# Substitutions in a minibinder against a Legionella LuxR-like protein

A phenylalanine side chain, with glutamates a helical turn away, marked the site studied here on the transcription factor LuxR-like autoinducer-binding domain-containing protein from Legionella. The design facing it was a helical minibinder of 80 residues.

Target sequence: MIHDVPKRIFLPFDEKQELLFNKQLRPLNALGCDYFYYLVSDQTSKSKSYRFCTHEDWMTFYYEEKLIENDPLKRIVEKSNISVLPWNQASFMNKHEKQTMSGRSAFGLYNGVSIVSKFNNKNYIFVLATEHRDHDLARYLLLEKNYELKKLMHGCITSLEGWRA

Starting binder: MSKKDKFVKAVRKEFKERLEEDGFDSEDELVEFLREIAERFGVKLTEKDLKKVADTAMGNKGPKMLAAMMAEIFKILRNQ

Here is the predicted structure of the unmutated complex.
Amino acid sequence: MIHDVPKRIFLPFDEKQELLFNKQLRPLNALGCDYFYYLVSDQTSKSKSYRFCTHEDWMTFYYEEKLIENDPLKRIVEKSNISVLPWNQASFMNKHEKQTMSGRSAFGLYNGVSIVSKFNNKNYIFVLATEHRDHDLARYLLLEKNYELKKLMHGCITSLEGWRA
Amino acid sequence: MSKKDKFVKAVRKEFKERLEEDGFDSEDELVEFLREIAERFGVKLTEKDLKKVADTAMGNKGPKMLAAMMAEIFKILRNQ
């Protein structure tokens, strides 16, 4: 493996919390997902923000090329009232955003959905995707597996932030 | 940092520098570029691997070239 980077949430969580978080991700394959990205953006303090990604290669490229600065998926879920964004419904503001999506697609990430929960001055962003081109993942998750999806999302938050997150 | 990590970083950096200069005139030139860096860091890539990466990259234009190239490199190295 080019990257034997553990699937861990960096700071401020201890190893026990990370193990509890990883346990929440066990149903991902049963949900039809082979990619998961989780970003918690603290709007009052950037140093308290944290992230996790199942695809270390894409994460490495994404941050080294600073694609986060021009990510239409992140912009739409953070700056609008939309809480669920199937990727095929995203519109781009400029060529840099198109380039970010092209890079994402080059890593096999072209069929996904972004979901955000906003509370306590934090954006809890969940990104799920599949390599299956003809599968309507967003519809499947929201209509057929909604309970399991909500349970996974709740578990991700509570395993790291405690009782009610 | 592993040999593979150093290889990946060097390819990304030097590819961008080369594109800002004269770029690549052919797939073979890109293959040679990749081979040299792989040898420099002791990373084993077959000629089939190198040609696959170069073909993938050259099938794209502009910023997509780098992304496509790096994605293919990551796939090949992950499967070793």

Every structure, and every verdict on whether binding rose, fell or held, was computed rather than measured.

That phenylalanine, target Phe61, lay against Leu66, Ala67 and Met70 in the binder's fourth helix. The same helix stretched from target Gln99 to Phe107 and Asp57, while binder Arg12 and Lys16 in helix 1 formed salt bridges to the glutamates. Each mutant was made from the baseline, meaning the best design up to that point.

## Valine 8 to tyrosine and phenylalanine 74 to lysine

Binder Val8, in helix 1, only grazed target Ile2, while Phe74, in helix 4, rested against target Ile2, Asp57 and Phe107. For the binder carrying both substitutions, predicted association was strongly disfavored relative to the baseline.

No reliable pose emerged. A bulky ring at position 8 may have crowded the interface, but its effect could not be separated from that of the lysine. The starting design remained the baseline.

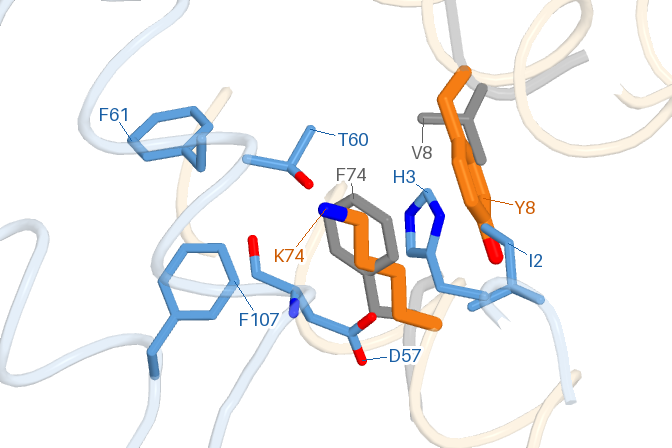
Valine 8 to tyrosine and phenylalanine 74 to lysine, overlaid on the earlier pose, with old side chains gray, new ones orange and target residues, including Ile2, Asp57 and Phe107, blue. Only one of the repeated predictions is pictured each time, with dashes for its possible hydrogen bonds; the text goes by what most predictions agree on, which may be fewer bonds.

## Lysine 44 to glutamate

Binder Lys44 sat in a loop, with no lasting target contact. Judged against the baseline, glutamate conferred essentially no change in predicted binding.

It did not engage the target either, which probably explained why reversing the charge mattered so little. Lysine was kept.

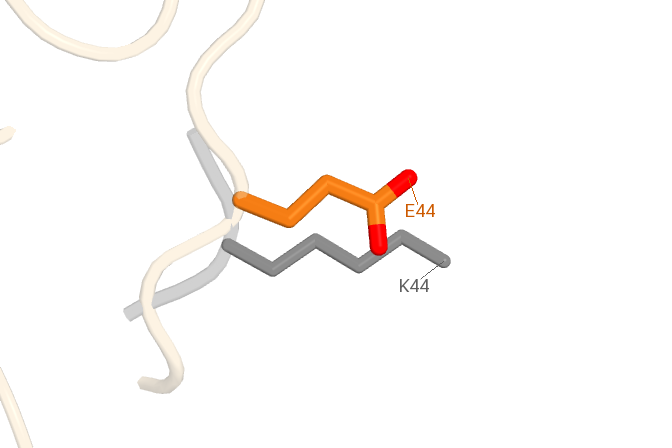
Lysine 44 to glutamate, with no target residue near enough to draw.

## Lysine 64 to alanine and phenylalanine 74 to tyrosine

In binder helix 4, Lys64 leaned on target Ser102, and Phe74 met target Ile2, Asp57 and Phe107. Once both were replaced, binding was expected to increase, and this mutant became the baseline.

Ala64 made no persistent contact. Tyr74 kept target Asp57 and Phe107 but exchanged Ile2 for Thr60. A ring bearing a hydroxyl may have suited this partly polar patch, although either substitution could have supplied the gain.

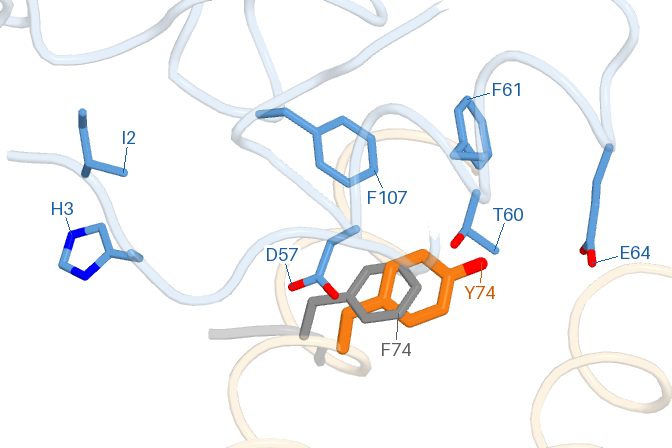
Phenylalanine 74 to tyrosine, near target Ile2, Asp57, Thr60 and Phe107.

## Proline 63 to isoleucine

Binder Pro63, early in helix 4, touched only target Gln99. With isoleucine in its place, predicted binding was greatly enhanced, and the substitution was carried forward.

Ile63 reached target Phe61, Glu65 and Leu67 as well as Gln99, and binder Ala64 settled against target Gln99 and Ser102. The branched hydrocarbon probably covered nonpolar surface that the compact proline ring had left open to water.

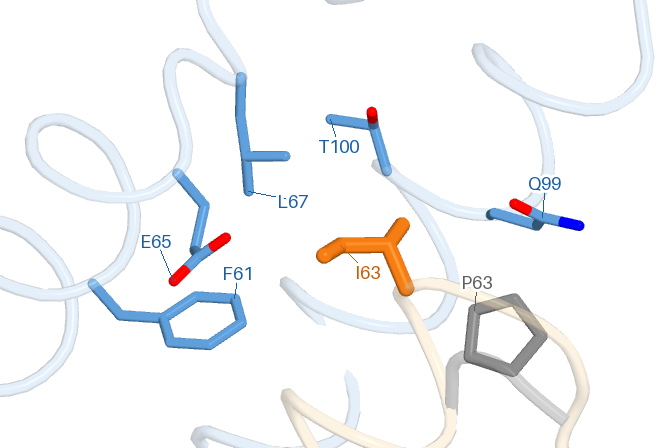
Proline 63 to isoleucine, among target Phe61, Glu65, Leu67 and Gln99.

## Leucine 66 to tyrosine

Binder Leu66, in helix 4, lay against target Phe61 and Glu65. As a result of the change to tyrosine, much predicted affinity was lost, so leucine stayed.

Tyr66 kept both partners and added a hydrogen bond to Glu65, but binder Ile63 lost its hold on target Phe61, Glu65 and Leu67. The new bond apparently could not repay the disturbed packing nearby.

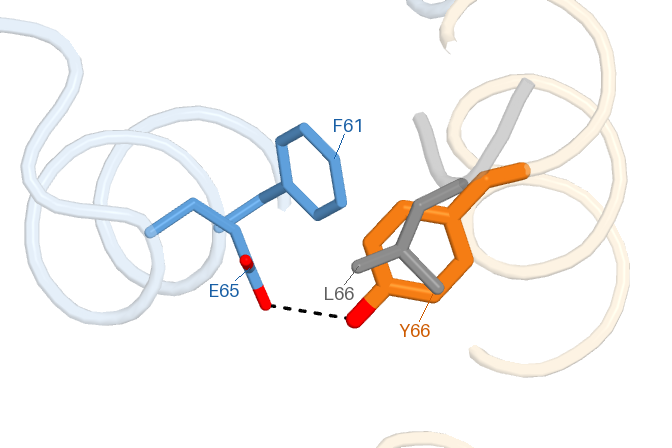
Leucine 66 to tyrosine, beside target Phe61 and Glu65.

## Alanine 67 to lysine

Binder Ala67, in helix 4, nestled against target Phe61 and Gly103. The lysine mutant, built from the baseline, was predicted to be much the weaker binder and was set aside.

It could not be placed with confidence. Glycine has no side chain and lets a helix approach closely, so there was probably no room for a long, charged residue.

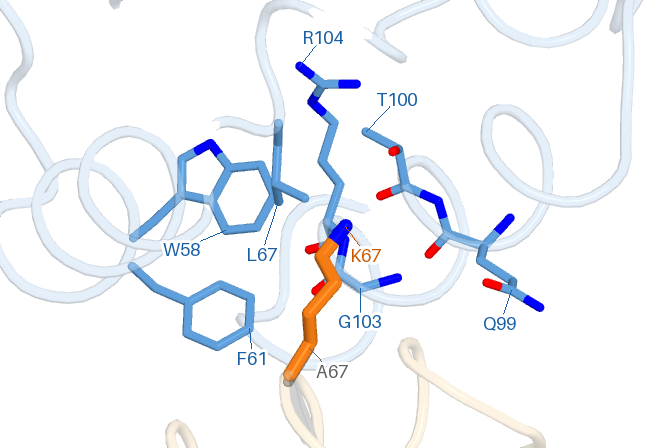
Alanine 67 to lysine, overlaid on the earlier pose near target Phe61, Gln99 and Gly103.

## Isoleucine 63 to proline and alanine 71 to lysine

Along binder helix 4, Ile63 contacted target Phe61, Glu65, Leu67 and Gln99, and Ala71 touched target Phe107. For the binder carrying this pair, modelled association was heavily disfavored, and the baseline stood.

Pro63 retained only Gln99, and binder Ala64 lost its contacts. Lys71 still met target Phe107, now joined by binder Ala67, while Tyr74 gained packing with target Thr60 and a hydrogen bond to target Glu64. Undoing the earlier isoleucine gain could explain the decline, leaving the lysine's own effect unknown.

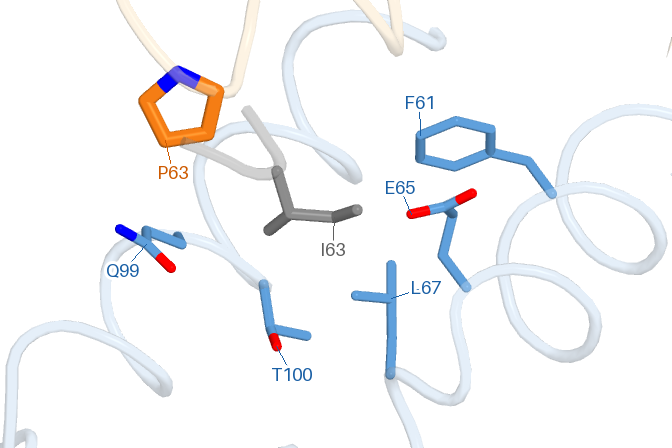
Isoleucine 63 to proline, facing target Phe61, Glu65, Leu67 and Gln99.

## Leucine 66 to alanine and alanine 67 to serine

These neighbors in binder helix 4 shared target Phe61, with Leu66 also touching Glu65 and Ala67 touching Gly103. Judged against the baseline, the substitutions conferred sharply diminished predicted binding, and neither was kept.

No dependable arrangement was found. Shortening leucine removed hydrocarbon, and serine brought a hydroxyl to a snug nonpolar contact; either might have spoiled the fit around Phe61.

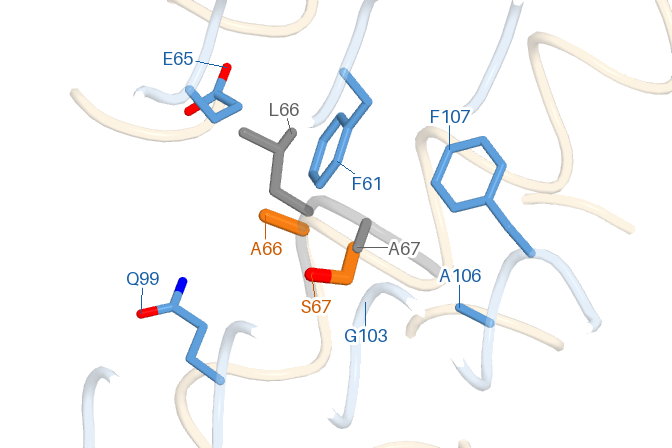
Leucine 66 to alanine and alanine 67 to serine, with target Phe61, Glu65 and Gly103.

## Alanine 67 to tryptophan and tyrosine 74 to histidine

In binder helix 4, Ala67 faced target Phe61 and Gly103, and Tyr74 covered target Asp57 and Phe107. With both replaced, binding was expected to fall steeply, so the baseline was unchanged.

The pose was too uncertain to yield contacts. Tryptophan's double ring in a methyl group's place was the likelier cause, though histidine was not tested alone.

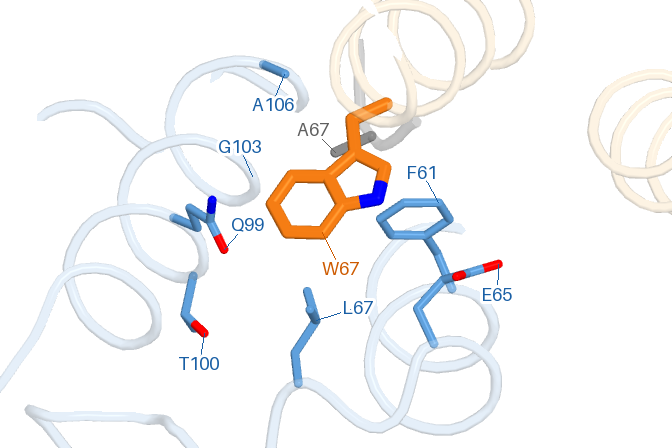
Alanine 67 to tryptophan, near target Phe61, Gln99 and Gly103.

## Leucine 66 to lysine and methionine 70 to valine

Binder Leu66 and Met70, a turn apart in helix 4, both pressed on target Phe61, and Leu66 also met Glu65. With these substitutions applied, predicted binding was reduced, and they were dropped.

Both new residues still touched Phe61, Lys66 formed a salt bridge with target Glu65, and binder Ala71 reached target Ala106. However, binder Lys16 lost its own bridge to Glu65, Arg12 its hydrogen bond to the target Glu64 backbone, and Ala64 its contact with target Ser102. The new charge pair may simply have displaced an existing one.

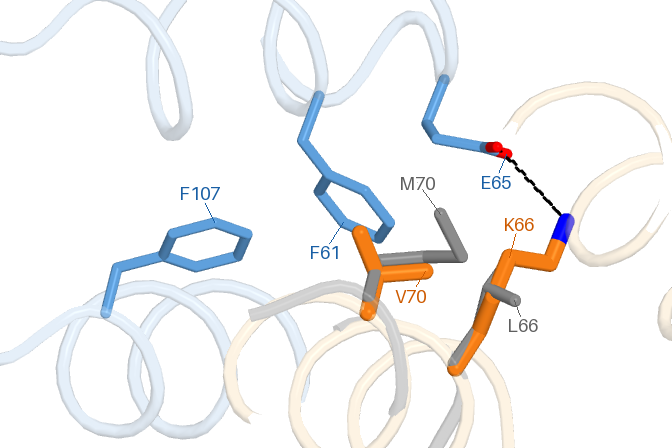
Leucine 66 to lysine and methionine 70 to valine, with target Phe61, Glu65 and Phe107.

## Tyrosine 74 to asparagine and arginine 78 to leucine

Late in binder helix 4, Tyr74 rested on target Asp57 and Phe107, and Arg78 formed a salt bridge with Asp57. As a result of these substitutions, predicted affinity was lost, and the baseline held.

Asn74 hydrogen-bonded to Asp57 but missed Phe107, and Leu78 found no stable partner. Binder Ala67 picked up target Phe107, while Arg12 lost its hydrogen bond to the target backbone. One neutral hydrogen bond seemed a poor exchange for the combined losses.

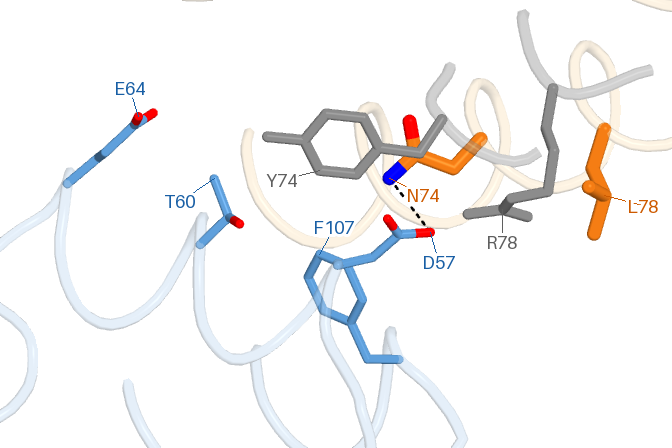
Tyrosine 74 to asparagine and arginine 78 to leucine, near target Asp57, Thr60 and Phe107.

## Arginine 78 to tryptophan

Binder Arg78 paired its positive charge with target Asp57. Built from the baseline, the tryptophan mutant was computed to be a far weaker binder, and arginine stayed.

No trustworthy pose resulted. Tryptophan cannot form a salt bridge, so the missing charge, perhaps compounded by bulk, was a plausible cause.

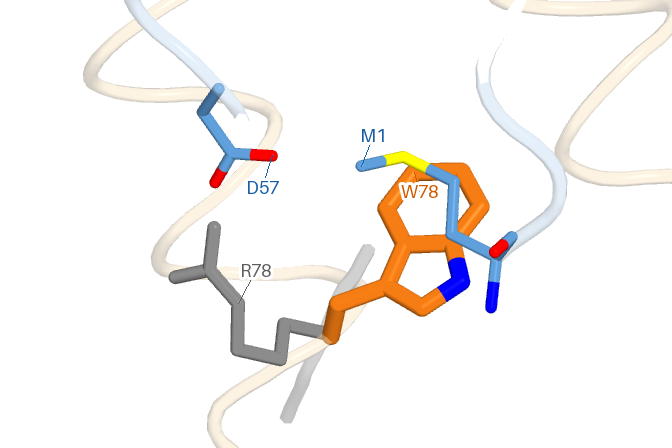
Arginine 78 to tryptophan, beside target Met1 and Asp57.

## Alanine 68 to methionine and tyrosine 74 to glutamate

In binder helix 4, Ala68 just brushed target Ala106, while Tyr74 lay on target Asp57 and Phe107. For the binder carrying both substitutions, predicted association was strongly disfavored, and neither was adopted.

Its placement was unresolved. Glutamate may have been repelled by the like charge of Asp57, methionine may have crowded Ala106, or both.

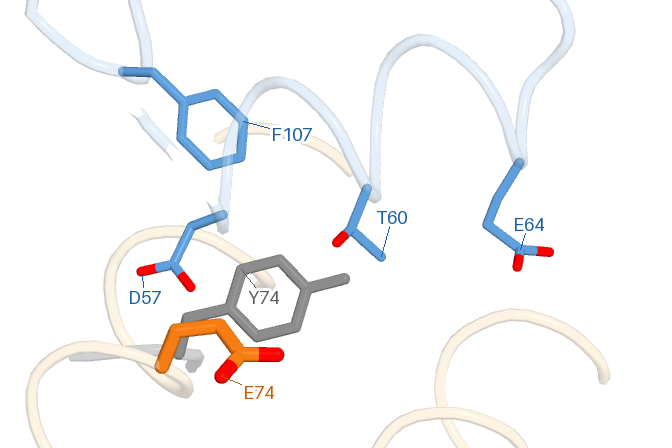
Tyrosine 74 to glutamate, with target Asp57, Thr60, Glu64 and Phe107.

## Tyrosine 74 to lysine

Here binder Tyr74, the partner of target Asp57 and Phe107, was replaced alone. Judged against the baseline, lysine conferred no appreciable change in predicted binding, and tyrosine was retained.

Lys74 touched Asp57 but not Phe107, and binder Ala64 slipped off target Gln99. A positive charge near acidic residues perhaps offset the lost ring, although no salt bridge appeared. This tolerance cast suspicion on valine 8 to tyrosine in the first mutant, albeit in a different background.

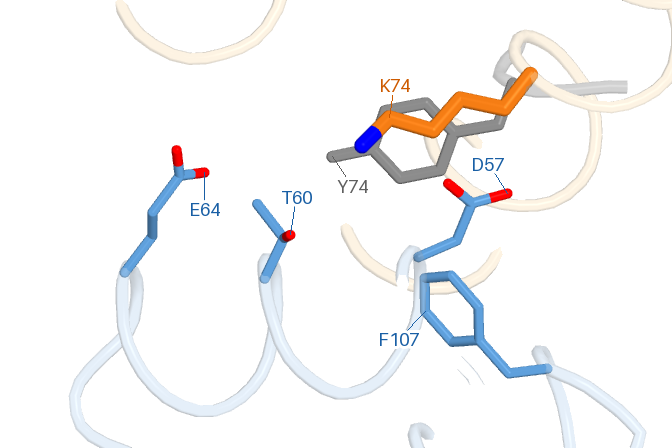
Tyrosine 74 to lysine, near target Asp57, Thr60, Glu64 and Phe107.

## Alanine 67 to isoleucine

The methyl group of binder Ala67 met target Phe61 and Gly103. Once isoleucine took its place, binding was expected to decrease greatly, so alanine remained.

The binder shifted, with Ile67 contacting target Phe61 and Gln99. Binder Ala71 gained target Ala106, but Ile63 lost target Phe61 and Leu67, and Arg12 lost its hydrogen bond to the target backbone. Since even a nonpolar replacement fared badly, size was probably the constraint.

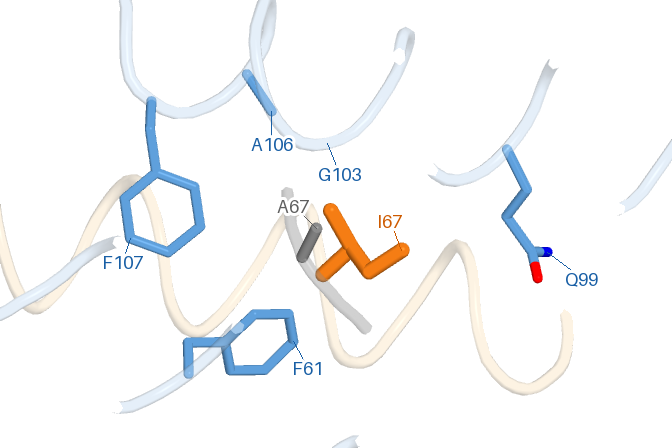
Alanine 67 to isoleucine, among target Phe61, Gln99 and Gly103.

## Lysine 61 to leucine and alanine 64 to serine

Binder Lys61, in the loop before helix 4, skimmed target Gln99, and binder Ala64 sat against target Gln99 and Ser102. With both substitutions applied, modelled binding was severely reduced, and the mutant was discarded.

Leu61 made no lasting contact, and Ser64 only grazed the alanine's former partners. Serine favors helices less than alanine does, but these modest contact changes did not explain so large a drop.

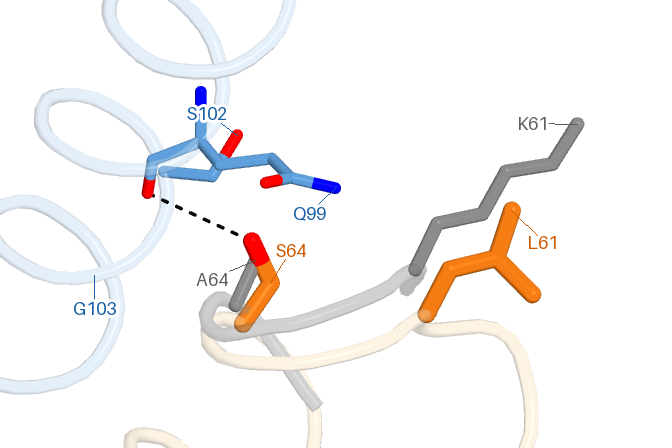
Lysine 61 to leucine and alanine 64 to serine, with target Gln99, Ser102 and Gly103.

## Lysine 9 to glutamate and aspartate 49 to glutamine

Neither binder Lys9, in helix 1, nor Asp49, in helix 3, touched the target consistently. As a result of these substitutions, predicted affinity was gained, and the mutant became the baseline.

Glu9 and Gln49 likewise had no regular target partners, so contacts did not account for the improvement, and neither substitution could be credited alone.

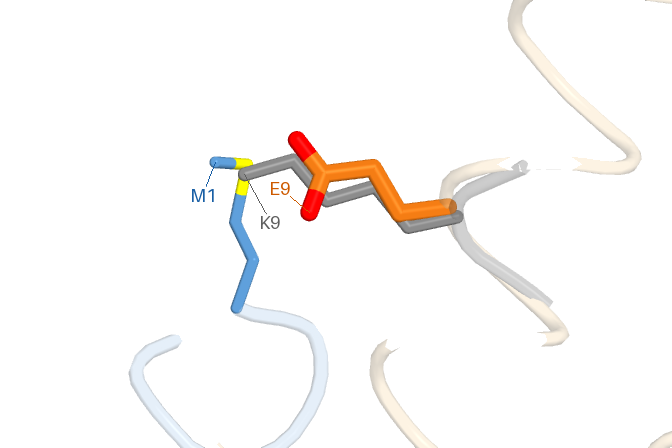
Lysine 9 to glutamate, with target Met1.

## The resulting design and what the target favored

The best design, predicted to bind far better than the start, carried lysine 9 to glutamate, aspartate 49 to glutamine, proline 63 to isoleucine, lysine 64 to alanine and phenylalanine 74 to tyrosine.

Final binder: MSKKDKFVEAVRKEFKERLEEDGFDSEDELVEFLREIAERFGVKLTEKQLKKVADTAMGNKGIAMLAAMMAEIYKILRNQ

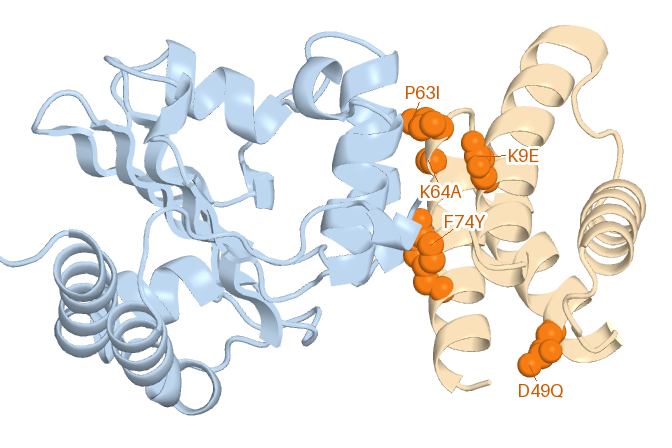
The whole final complex, with the target pale blue, the binder pale orange and side chains that differ from the start as orange spheres.

The predictions favored a nonpolar face on binder helix 4, fitted closely around target Phe61: a branched Ile63, aliphatic Leu66 beside Met70, and a very small Ala67 opposite target Gly103. Binder Ala64 and Ala71 flanked this core, though neither was varied alone. Position 74 was more permissive, with tyrosine and lysine serving about equally beside target Asp57.

Around the core, the favored designs met the target's acids with positive charges, pairing binder Arg12 with Glu64 and Glu65, Lys16 with Glu65, and Arg78 with Asp57. The predictions argued against enlarging position 67, restoring proline at 63, making position 78 hydrophobic, or adding a polar contact at 66 at the expense of its neighbors' interactions.